# Designing a minibinder against a Niastella vici DUF4440 protein

The target was a DUF4440 domain-containing protein from Niastella vici, and the sequence used may cover only one domain. Its site combined a helical face rich in charged residues with neighbouring loops and strands bearing hydrophobic patches.

Target sequence: MFVLAAVLFMPGLMAQDDINQFELSKVVSASAREMTALLSTGKNHECLQYIHPARLQAAGSDENMIKKLNAQNEKLLAEGAVIKATYYEQPSKIVRNNGELQCTIPQHTELTTAKGRVITHTALLAISKDNGKSWKFVDASNFDMASLRKLYPNLSPRITLPPKQKPSVFNKE

Starting 70-residue minibinder: SKDEEISILDPEDASELELIEFKNNFLTILIIFLLNKGYKLSDDDVQYAKDLIFSSSKEEVKEFYRSVPM

Predicted structure:
């Protein structure tokens, strides 16, 4: 049969690197959820698989990264704060750039205390180097795009961050 | 067999990444601390705290964080 007809039907749609947005969005969301579950139960060594290598490098070592995560948990506990719930919005459209898949995920964490509730609003940058099989995350909250691109030079021009959002505070009585 | 070709993150870029993360965490802790002290925080109060933290130098934020009772 003739190759010409196939080419005419499927020029851009049948590009060999089309991204399965529906399935991969589910995978990256599940990965973010798993990372959060491990963090909230203090399984920080298991969290390392979800932390982007640049963040690990900034910490200096895996052990230092674990110490930082532990210290964060200890400070929350010392103030009597409890993570009540974590909410995820739909991941952004997944894009490919220089061998990586990339997207962002808005994440919202509700913390409760005896005196009120705080909801933090996090912008996660999600990156896969294995075509969506595994995902690693960066907390990109409160970055401007210029600073983020400097830190992650392979970040696609098509990636944008959700609008910055300060913590929401709900005072008790 | 770690990350095979991570761009080398120079010390200034590593410091900036950690500083922004530190500021995010500190803002959350400061808000909880103020609530526990009995303050009622408006949206303007939260914005002021955020602006103060994110306009501060690395040294100022780290010194302040170490000084806050935990």
């Amino acid at each position: 049969m003739f190759v010409l007809a196939a080419v005419l039907f499927m020029p851009g749609l049948m590009a060999q690197d089309d991204i399965n947005q529906f399935e991969l969005s589910k995978v990256v969301s599940a990965s973010a959820r798993e990372m959060t579950a491990l963090l909230s139960t203090g399984k920080n060594h298991e969290c390392l698989q979800y932390i982007h290598p640049a963040r690990l490098q900034a910490a200096g070592s895996d052990e230092n990264m674990i110490k930082k995560l532990n210290a964060q948990n200890e400070k929350l506990l010392a103030e009597g704060a409890v993570i009540k719930a974590t909410y995820y919005e739909q991941p952004s459209k997944i894009v490919r750039n220089n061998g990586e898949l990339q997207c962002t995920i808005p994440q919202h964490t509700e913390l409760t205390t005896a005196k009120g509730r705080v909801i933090t609003h996090t912008a996660l940058l999600a990156i896969s180097k294995d075509n969506g099989k595994s995902w690693k995350f960066v907390d990109a909250s409160n970055f401007d795009m210029a600073s983020l691109r400097k830190l992650y030079p392979n970040l696609s021009p098509r990636i944008t961050l959700p609008p910055k959002q300060k913590p929401s505070v709900f005072n008790k009585e | 067999s770690k990350d095979e070709e991570i761009s080398i993150l120079d010390p200034e870029d590593a410091s900036e990444l950690e500083l922004i993360e530190f500021k995010n965490n500190f803002l959350t802790i400061l808000i909880i601390f103020l609530l526990n002290k009995g303050y009622k925080l408006s949206d303007d109060d939260v914005q002021y705290a955020k602006d103060l933290i994110f306009s501060s130098s690395k040294e100022e934020v780290k010194e302040f964080y170490r000084s806050v009772p935990m």

All structures and binding effects were computed with a model, not measured. Each design was made from the best one so far, called the parent, and all edits refer to binder residues.

## Helix 2 and its flanking loops

Design 1 combined E21D and K40E, which left predicted affinity as it was. In binder helix 2, the shorter Asp21 kept the salt bridge to target Arg55, though it lay near the like charge of target Asp139. In the following loop, Glu40 still rested on target Asn171 but lacked the lysine's hydrogen bonds to the target backbone at Lys172 and Glu173. Neither edit was kept.

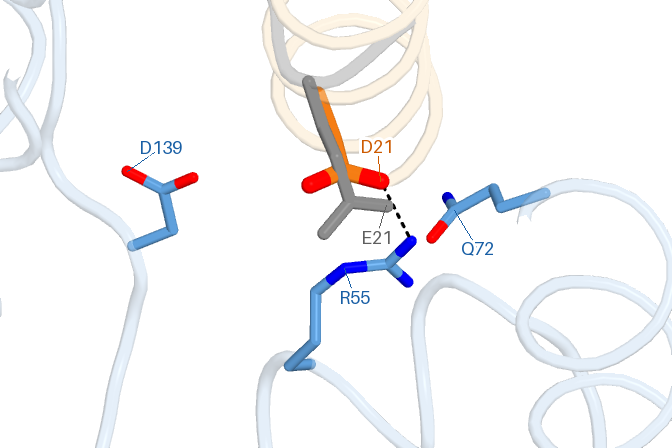
E21D beside target Arg55, Gln72 and Asp139, with the old side chain in gray, the new one in orange and target residues in blue. Here and below, any dashes link polar atoms that lie close in one sampled model; the description keeps to bonds found in a majority of the models.

With K40H, design 2 was expected to bind just as tightly as the parent. Histidine also held the contact with target Asn171 and gave up both backbone hydrogen bonds, suggesting that those bonds contributed little. The parent stayed in place.

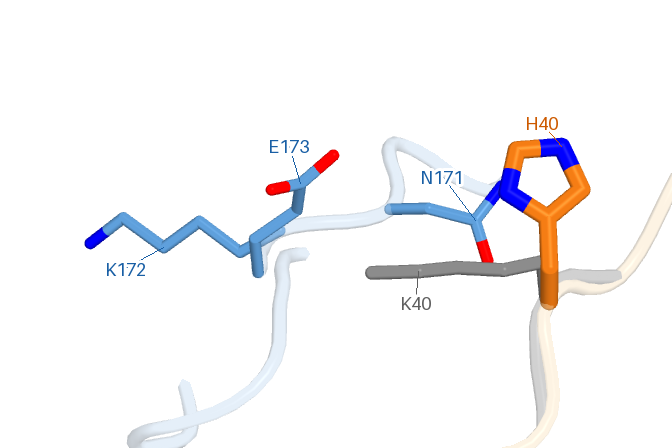
K40H beside target Asn171, Lys172 and Glu173.

Design 3 introduced L27D and Y65W, and the result was a large decline in predicted binding. Binder Leu27, in helix 2, had lain against target Pro167, whereas aspartate found no stable partner. Trp65, in binder helix 4, met target Lys75 as the tyrosine had, and contacts near the binder's N-terminus shifted. Replacing a hydrophobic contact with a charge that prefers water was the likelier cause, although the edits were not separated. Both were dropped.

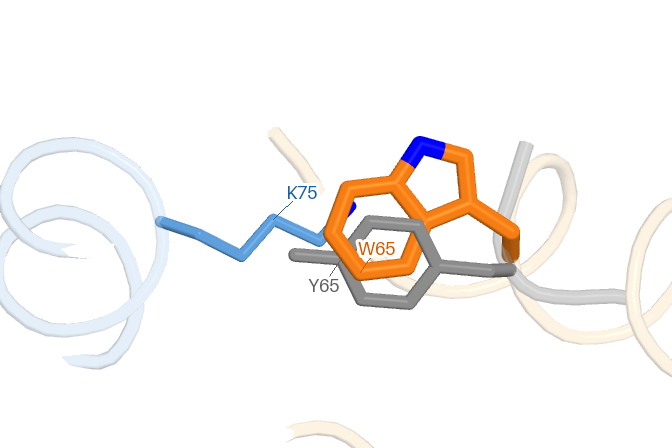
Y65W beside target Lys75.

Design 4, E12R, showed no predicted change from the parent and was set aside. Neither side chain made a lasting target contact from this loop before helix 2, which probably explains why reversing the charge mattered so little.

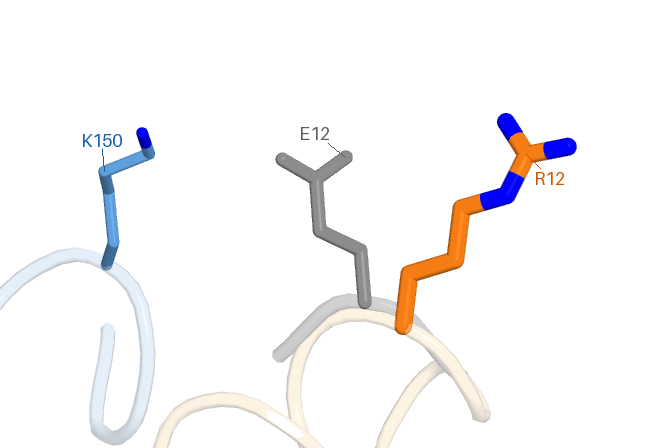
E12R with target Lys150.

## Around target Lys75 and Lys166

In design 5, M70F improved predicted affinity for the target. The binder's last residue had leaned on target Glu79 as methionine, and as phenylalanine it lay against target Lys75. An aromatic ring offers a broad surface to the hydrocarbon part of a lysine, a plausible source of the gain. Elsewhere, target Glu79 lost contacts with binder Phe33 and Asn36 but gained one with binder Ile29, and binder Leu41 reached target Val169. This design became the parent.

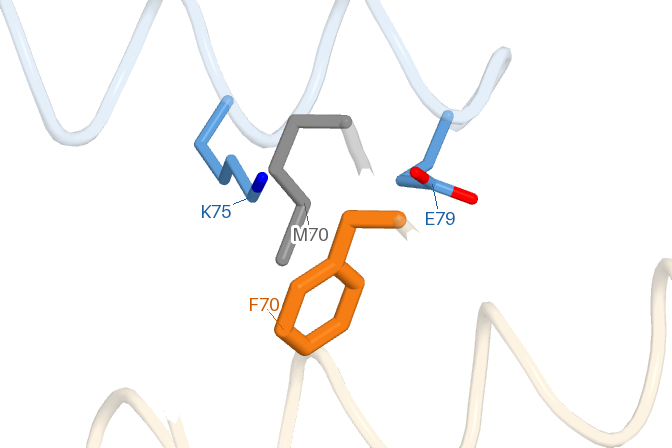
M70F beside target Lys75 and Glu79.

With S7A and K50Q, design 6 was expected to bind about as tightly as its parent. Ala7, in binder helix 1, lost the serine's glancing contact with target Gln57. Gln50, in binder helix 3, stayed against target Lys166 but lacked the lysine's hydrogen bond to target Asn142. A salt bridge appeared between binder Glu5 and target Lys75, and binder Ile8 met target Lys67, with no net benefit. The pair was not adopted.

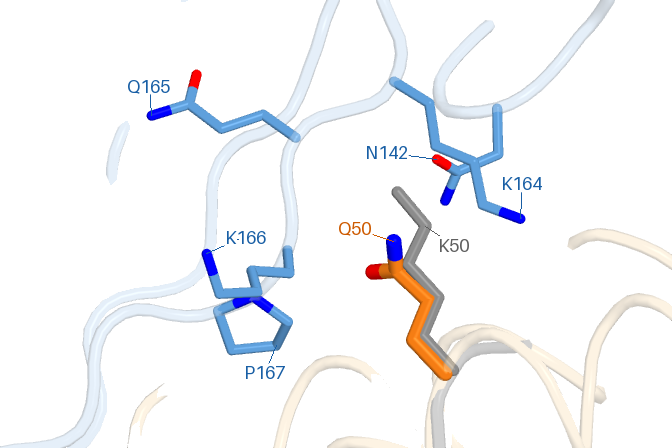
K50Q beside target Asn142, Gln165 and Lys166.

Design 7 introduced N25F along with K50Q, bringing an improvement in predicted binding. Binder Asn25, in helix 2, had touched only target Gln72, while the larger phenylalanine spanned target Gln72 and Lys75. Binder Gln50, Glu5 and Ile8 changed contacts as they had in design 6. That comparison points to Phe25 as the likely contributor, perhaps because it covered more of the target helix. Both edits were carried forward alongside M70F.

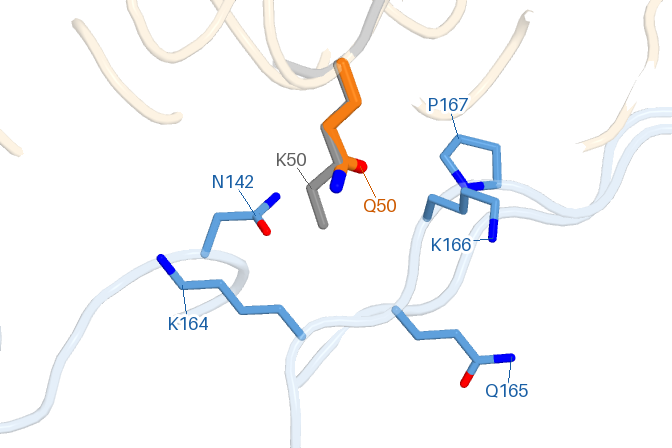
K50Q with target Asn142 and the target segment from Lys164 to Pro167.

## The target's strands and the interface rim

Design 8, L35F with K40V, represented no modelled change from the parent. Near the end of binder helix 2, Phe35 kept the leucine's contact with target Val169 and added target Gly116 and Val118. Binder Val40 stayed on target Asn171 without the hydrogen bond to target Lys172. Wider coverage here brought no evident gain, and neither edit was kept.

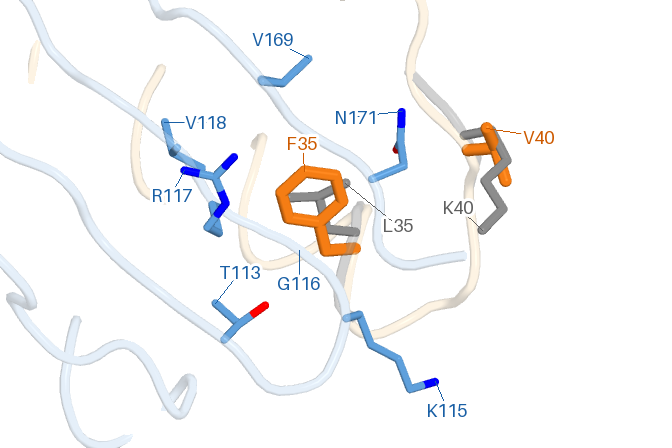
L35F and K40V beside target Gly116, Val118, Val169 and Asn171.

In design 9, F54Q and F70Y weakened predicted affinity. Gln54, in binder helix 3, still met target Asn142. Binder Phe70 had rested on target Lys75 and hydrogen-bonded to it through its own backbone, but Tyr70 only grazed target Lys75, Ala78 and Glu79. Binder Glu5 also lost its salt bridge. The added hydroxyl may have unsettled the ring, though removing the aromatic side chain at position 54 could also have mattered. The parent was retained.

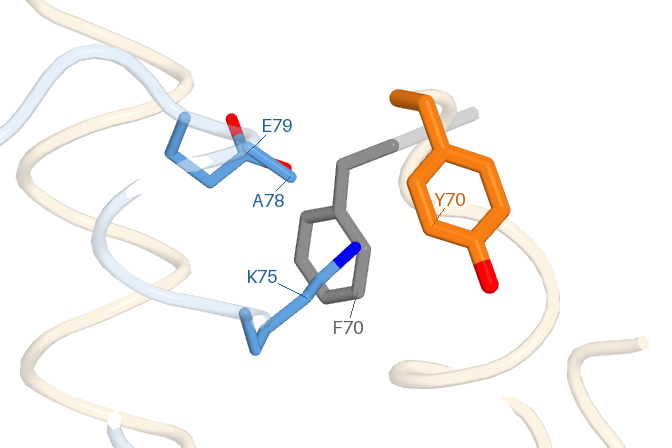
F70Y beside target Lys75, Ala78 and Glu79.

## Around target Arg55 and Phe143

With L17D and E21W, both in helix 2, design 10 was expected to bind just as tightly as the parent. Binder Leu17 had touched target Arg55, Val138 and Phe143, while aspartate touched target Phe143 and Leu151. Binder Trp21 gave up the salt bridge but spread over target Arg55, Ala58, Asp139, Phe143 and Leu151, and hydrogen-bonded to the backbone of Asp139. The large ring may have made up for the lost leucine and charge pair. The edits were not kept.

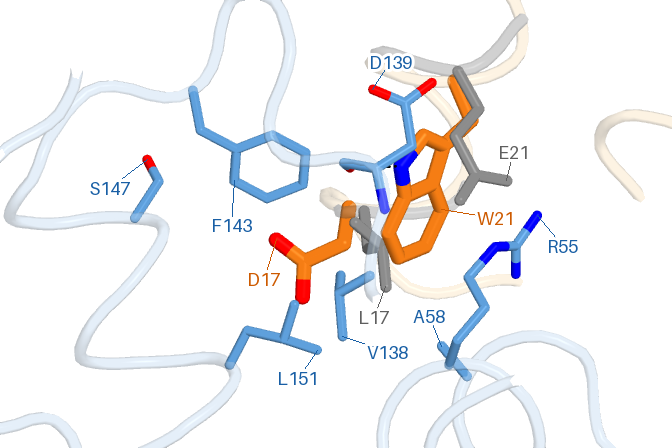
E21W and L17D beside target Arg55, Val138, Asp139, Phe143 and Leu151.

Introducing E18F alone in design 11 produced a decline in predicted binding. Binder Glu18 had formed salt bridges with both target Arg55 and Lys68. Phenylalanine instead settled against target Ala58, Ala59 and Met65, and farther along the helix binder Asn24 lost its hydrogen bond to the backbone of target Ser141. Hydrophobic contact apparently could not replace an acid between two positive charges, and Glu18 stayed.

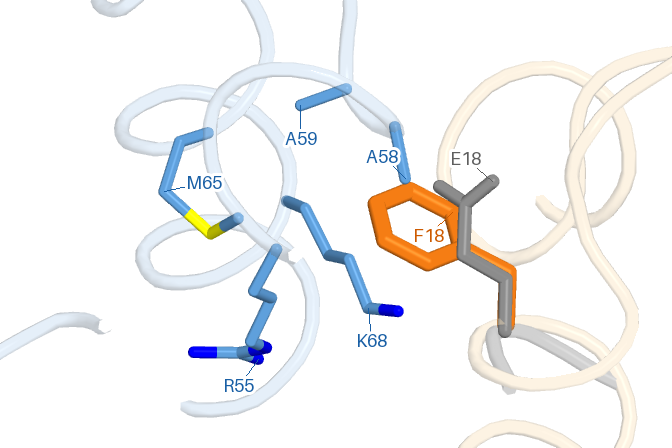
E18F beside target Arg55, Ala58, Ala59, Met65 and Lys68.

Design 12, L17Y with Q50H, was predicted to be level with the parent. Binder Tyr17 kept the leucine's partners, added target Asp139 and Leu151, and hydrogen-bonded to the backbone of Asp139. Binder His50 only brushed target Asn142 and Lys166, and binder Val46 left target Pro167. Gains and losses may have cancelled, or each may have been minor. The parent was unchanged.

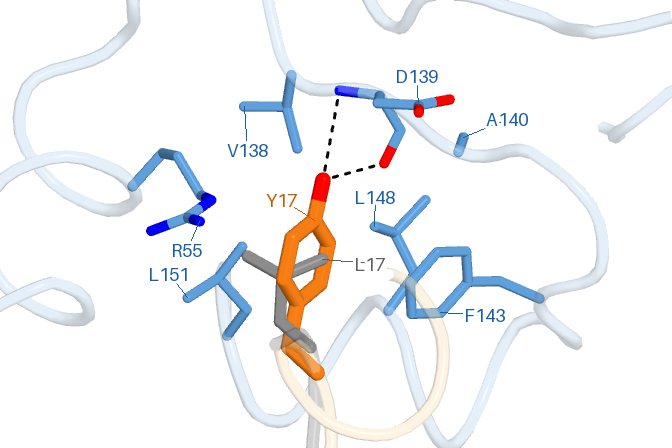
L17Y beside target Arg55, Val138, Asp139, Phe143 and Leu151.

## Along the target helix at Gln72

In design 13, F25Y and K40L lowered predicted affinity and were dropped. Binder Tyr25 touched target Gln72 and Lys75 as phenylalanine had, and binder Leu40 kept target Asn171 while losing the bond to target Lys172. Binder Ile8, Leu9 and Glu18 each lost a packing contact. Earlier tolerance at position 40 casts suspicion on the tyrosine hydroxyl, but the contacts at the edited positions did not explain the result.

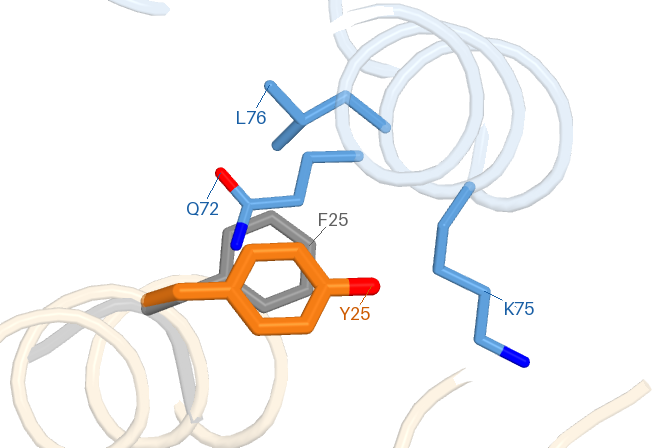
F25Y beside target Gln72, Lys75 and Leu76.

With L9Y and F33L, design 14 was expected to bind less tightly. In binder helix 1, Tyr9 kept the leucine's contact with target Ala71, reached target Gln72, and formed hydrogen bonds with target Lys68 and Ala71. Binder position 33 only skimmed target Glu79 before and after. However, binder Ile29 left target Leu76, and binder Phe70 lost its hydrogen bond to target Lys75. Either edit could have disturbed the fit along this helix, and neither was kept.

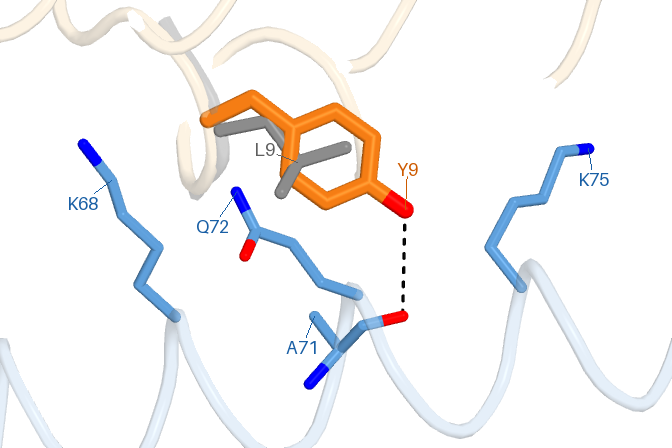
L9Y beside target Lys68, Ala71, Gln72 and Lys75.

## Binder helix 3 and target Lys166

Design 15 introduced E21S and Q50F, and predicted binding declined. Binder Ser21 exchanged the packing and salt bridge with target Arg55 for a hydrogen bond to target Lys68. Binder Phe50 added target Asn142 and Gln165 to the existing Lys166 contact. Aspartate and tryptophan at position 21 had both stayed against the target arginine, so serine may have been too small, though the new phenylalanine could share the blame. Both edits were discarded.

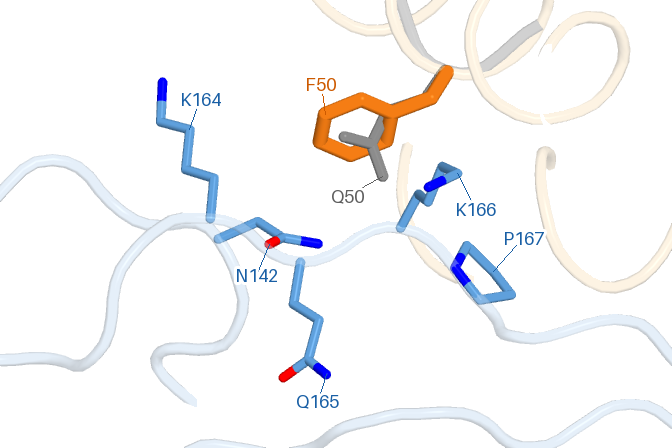
Q50F beside target Asn142, Gln165 and Lys166.

Design 16, Q47Y, gave no predicted change from the parent and was not adopted. Tyrosine lay against target Lys166 just as glutamine had, and its ring found no additional partner.

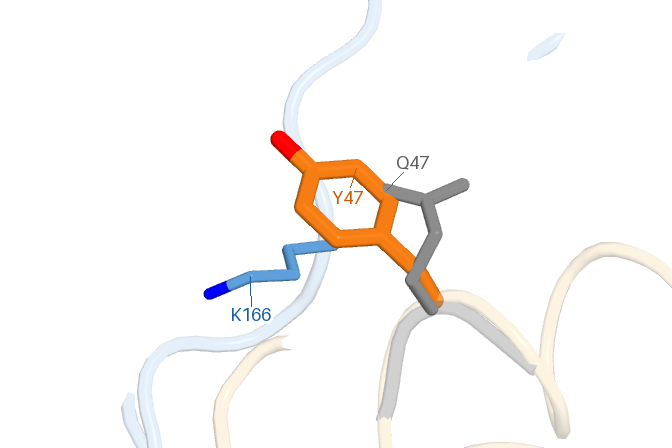
Q47Y beside target Lys166.

## The whole interface

The best binder was design 7, carrying N25F, K50Q and M70F. It was predicted to bind far better than the starting design, and its interface was modelled with confidence.

Final sequence: SKDEEISILDPEDASELELIEFKNFFLTILIIFLLNKGYKLSDDDVQYAQDLIFSSSKEEVKEFYRSVPF

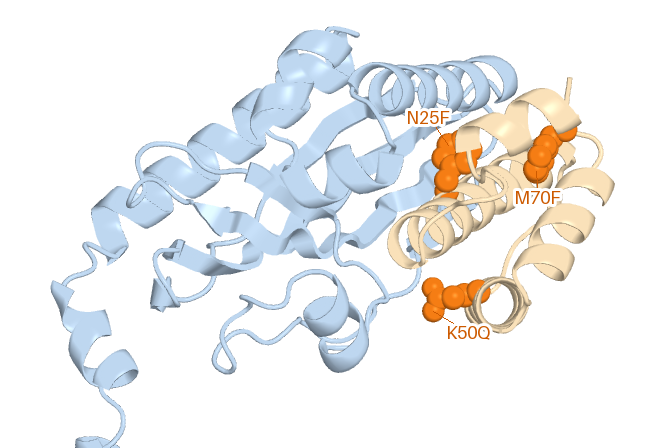
The final complex, with the target in pale blue, the binder in pale orange and the side chains changed by N25F, K50Q and M70F as orange spheres.

The predictions favored an interface carried by binder helix 2. At one end, they favored an acid at position 18 between target Arg55 and Lys68, and probably a side chain at 21 that reached Arg55. Farther along, binder Asn24 hydrogen-bonded to target Ser141 and Asn142, while the binder's hydrophobic Leu27, Ile29, Ile31 and Leu35 covered target Pro167, Leu76, Val118 and Val169. Both improvements placed phenylalanine against target Lys75, from binder positions 70 and 25.

Binder positions 12, 40 and 47 each accepted a substitution with little predicted effect, and designs with larger rings at 17 or 35 gained nothing. The predictions argued most directly against replacing binder Glu18 with phenylalanine. From paired edits, and so less certainly, they also disfavored aspartate at 27, serine at 21, tyrosine at 25 or 70, and L9Y combined with F33L.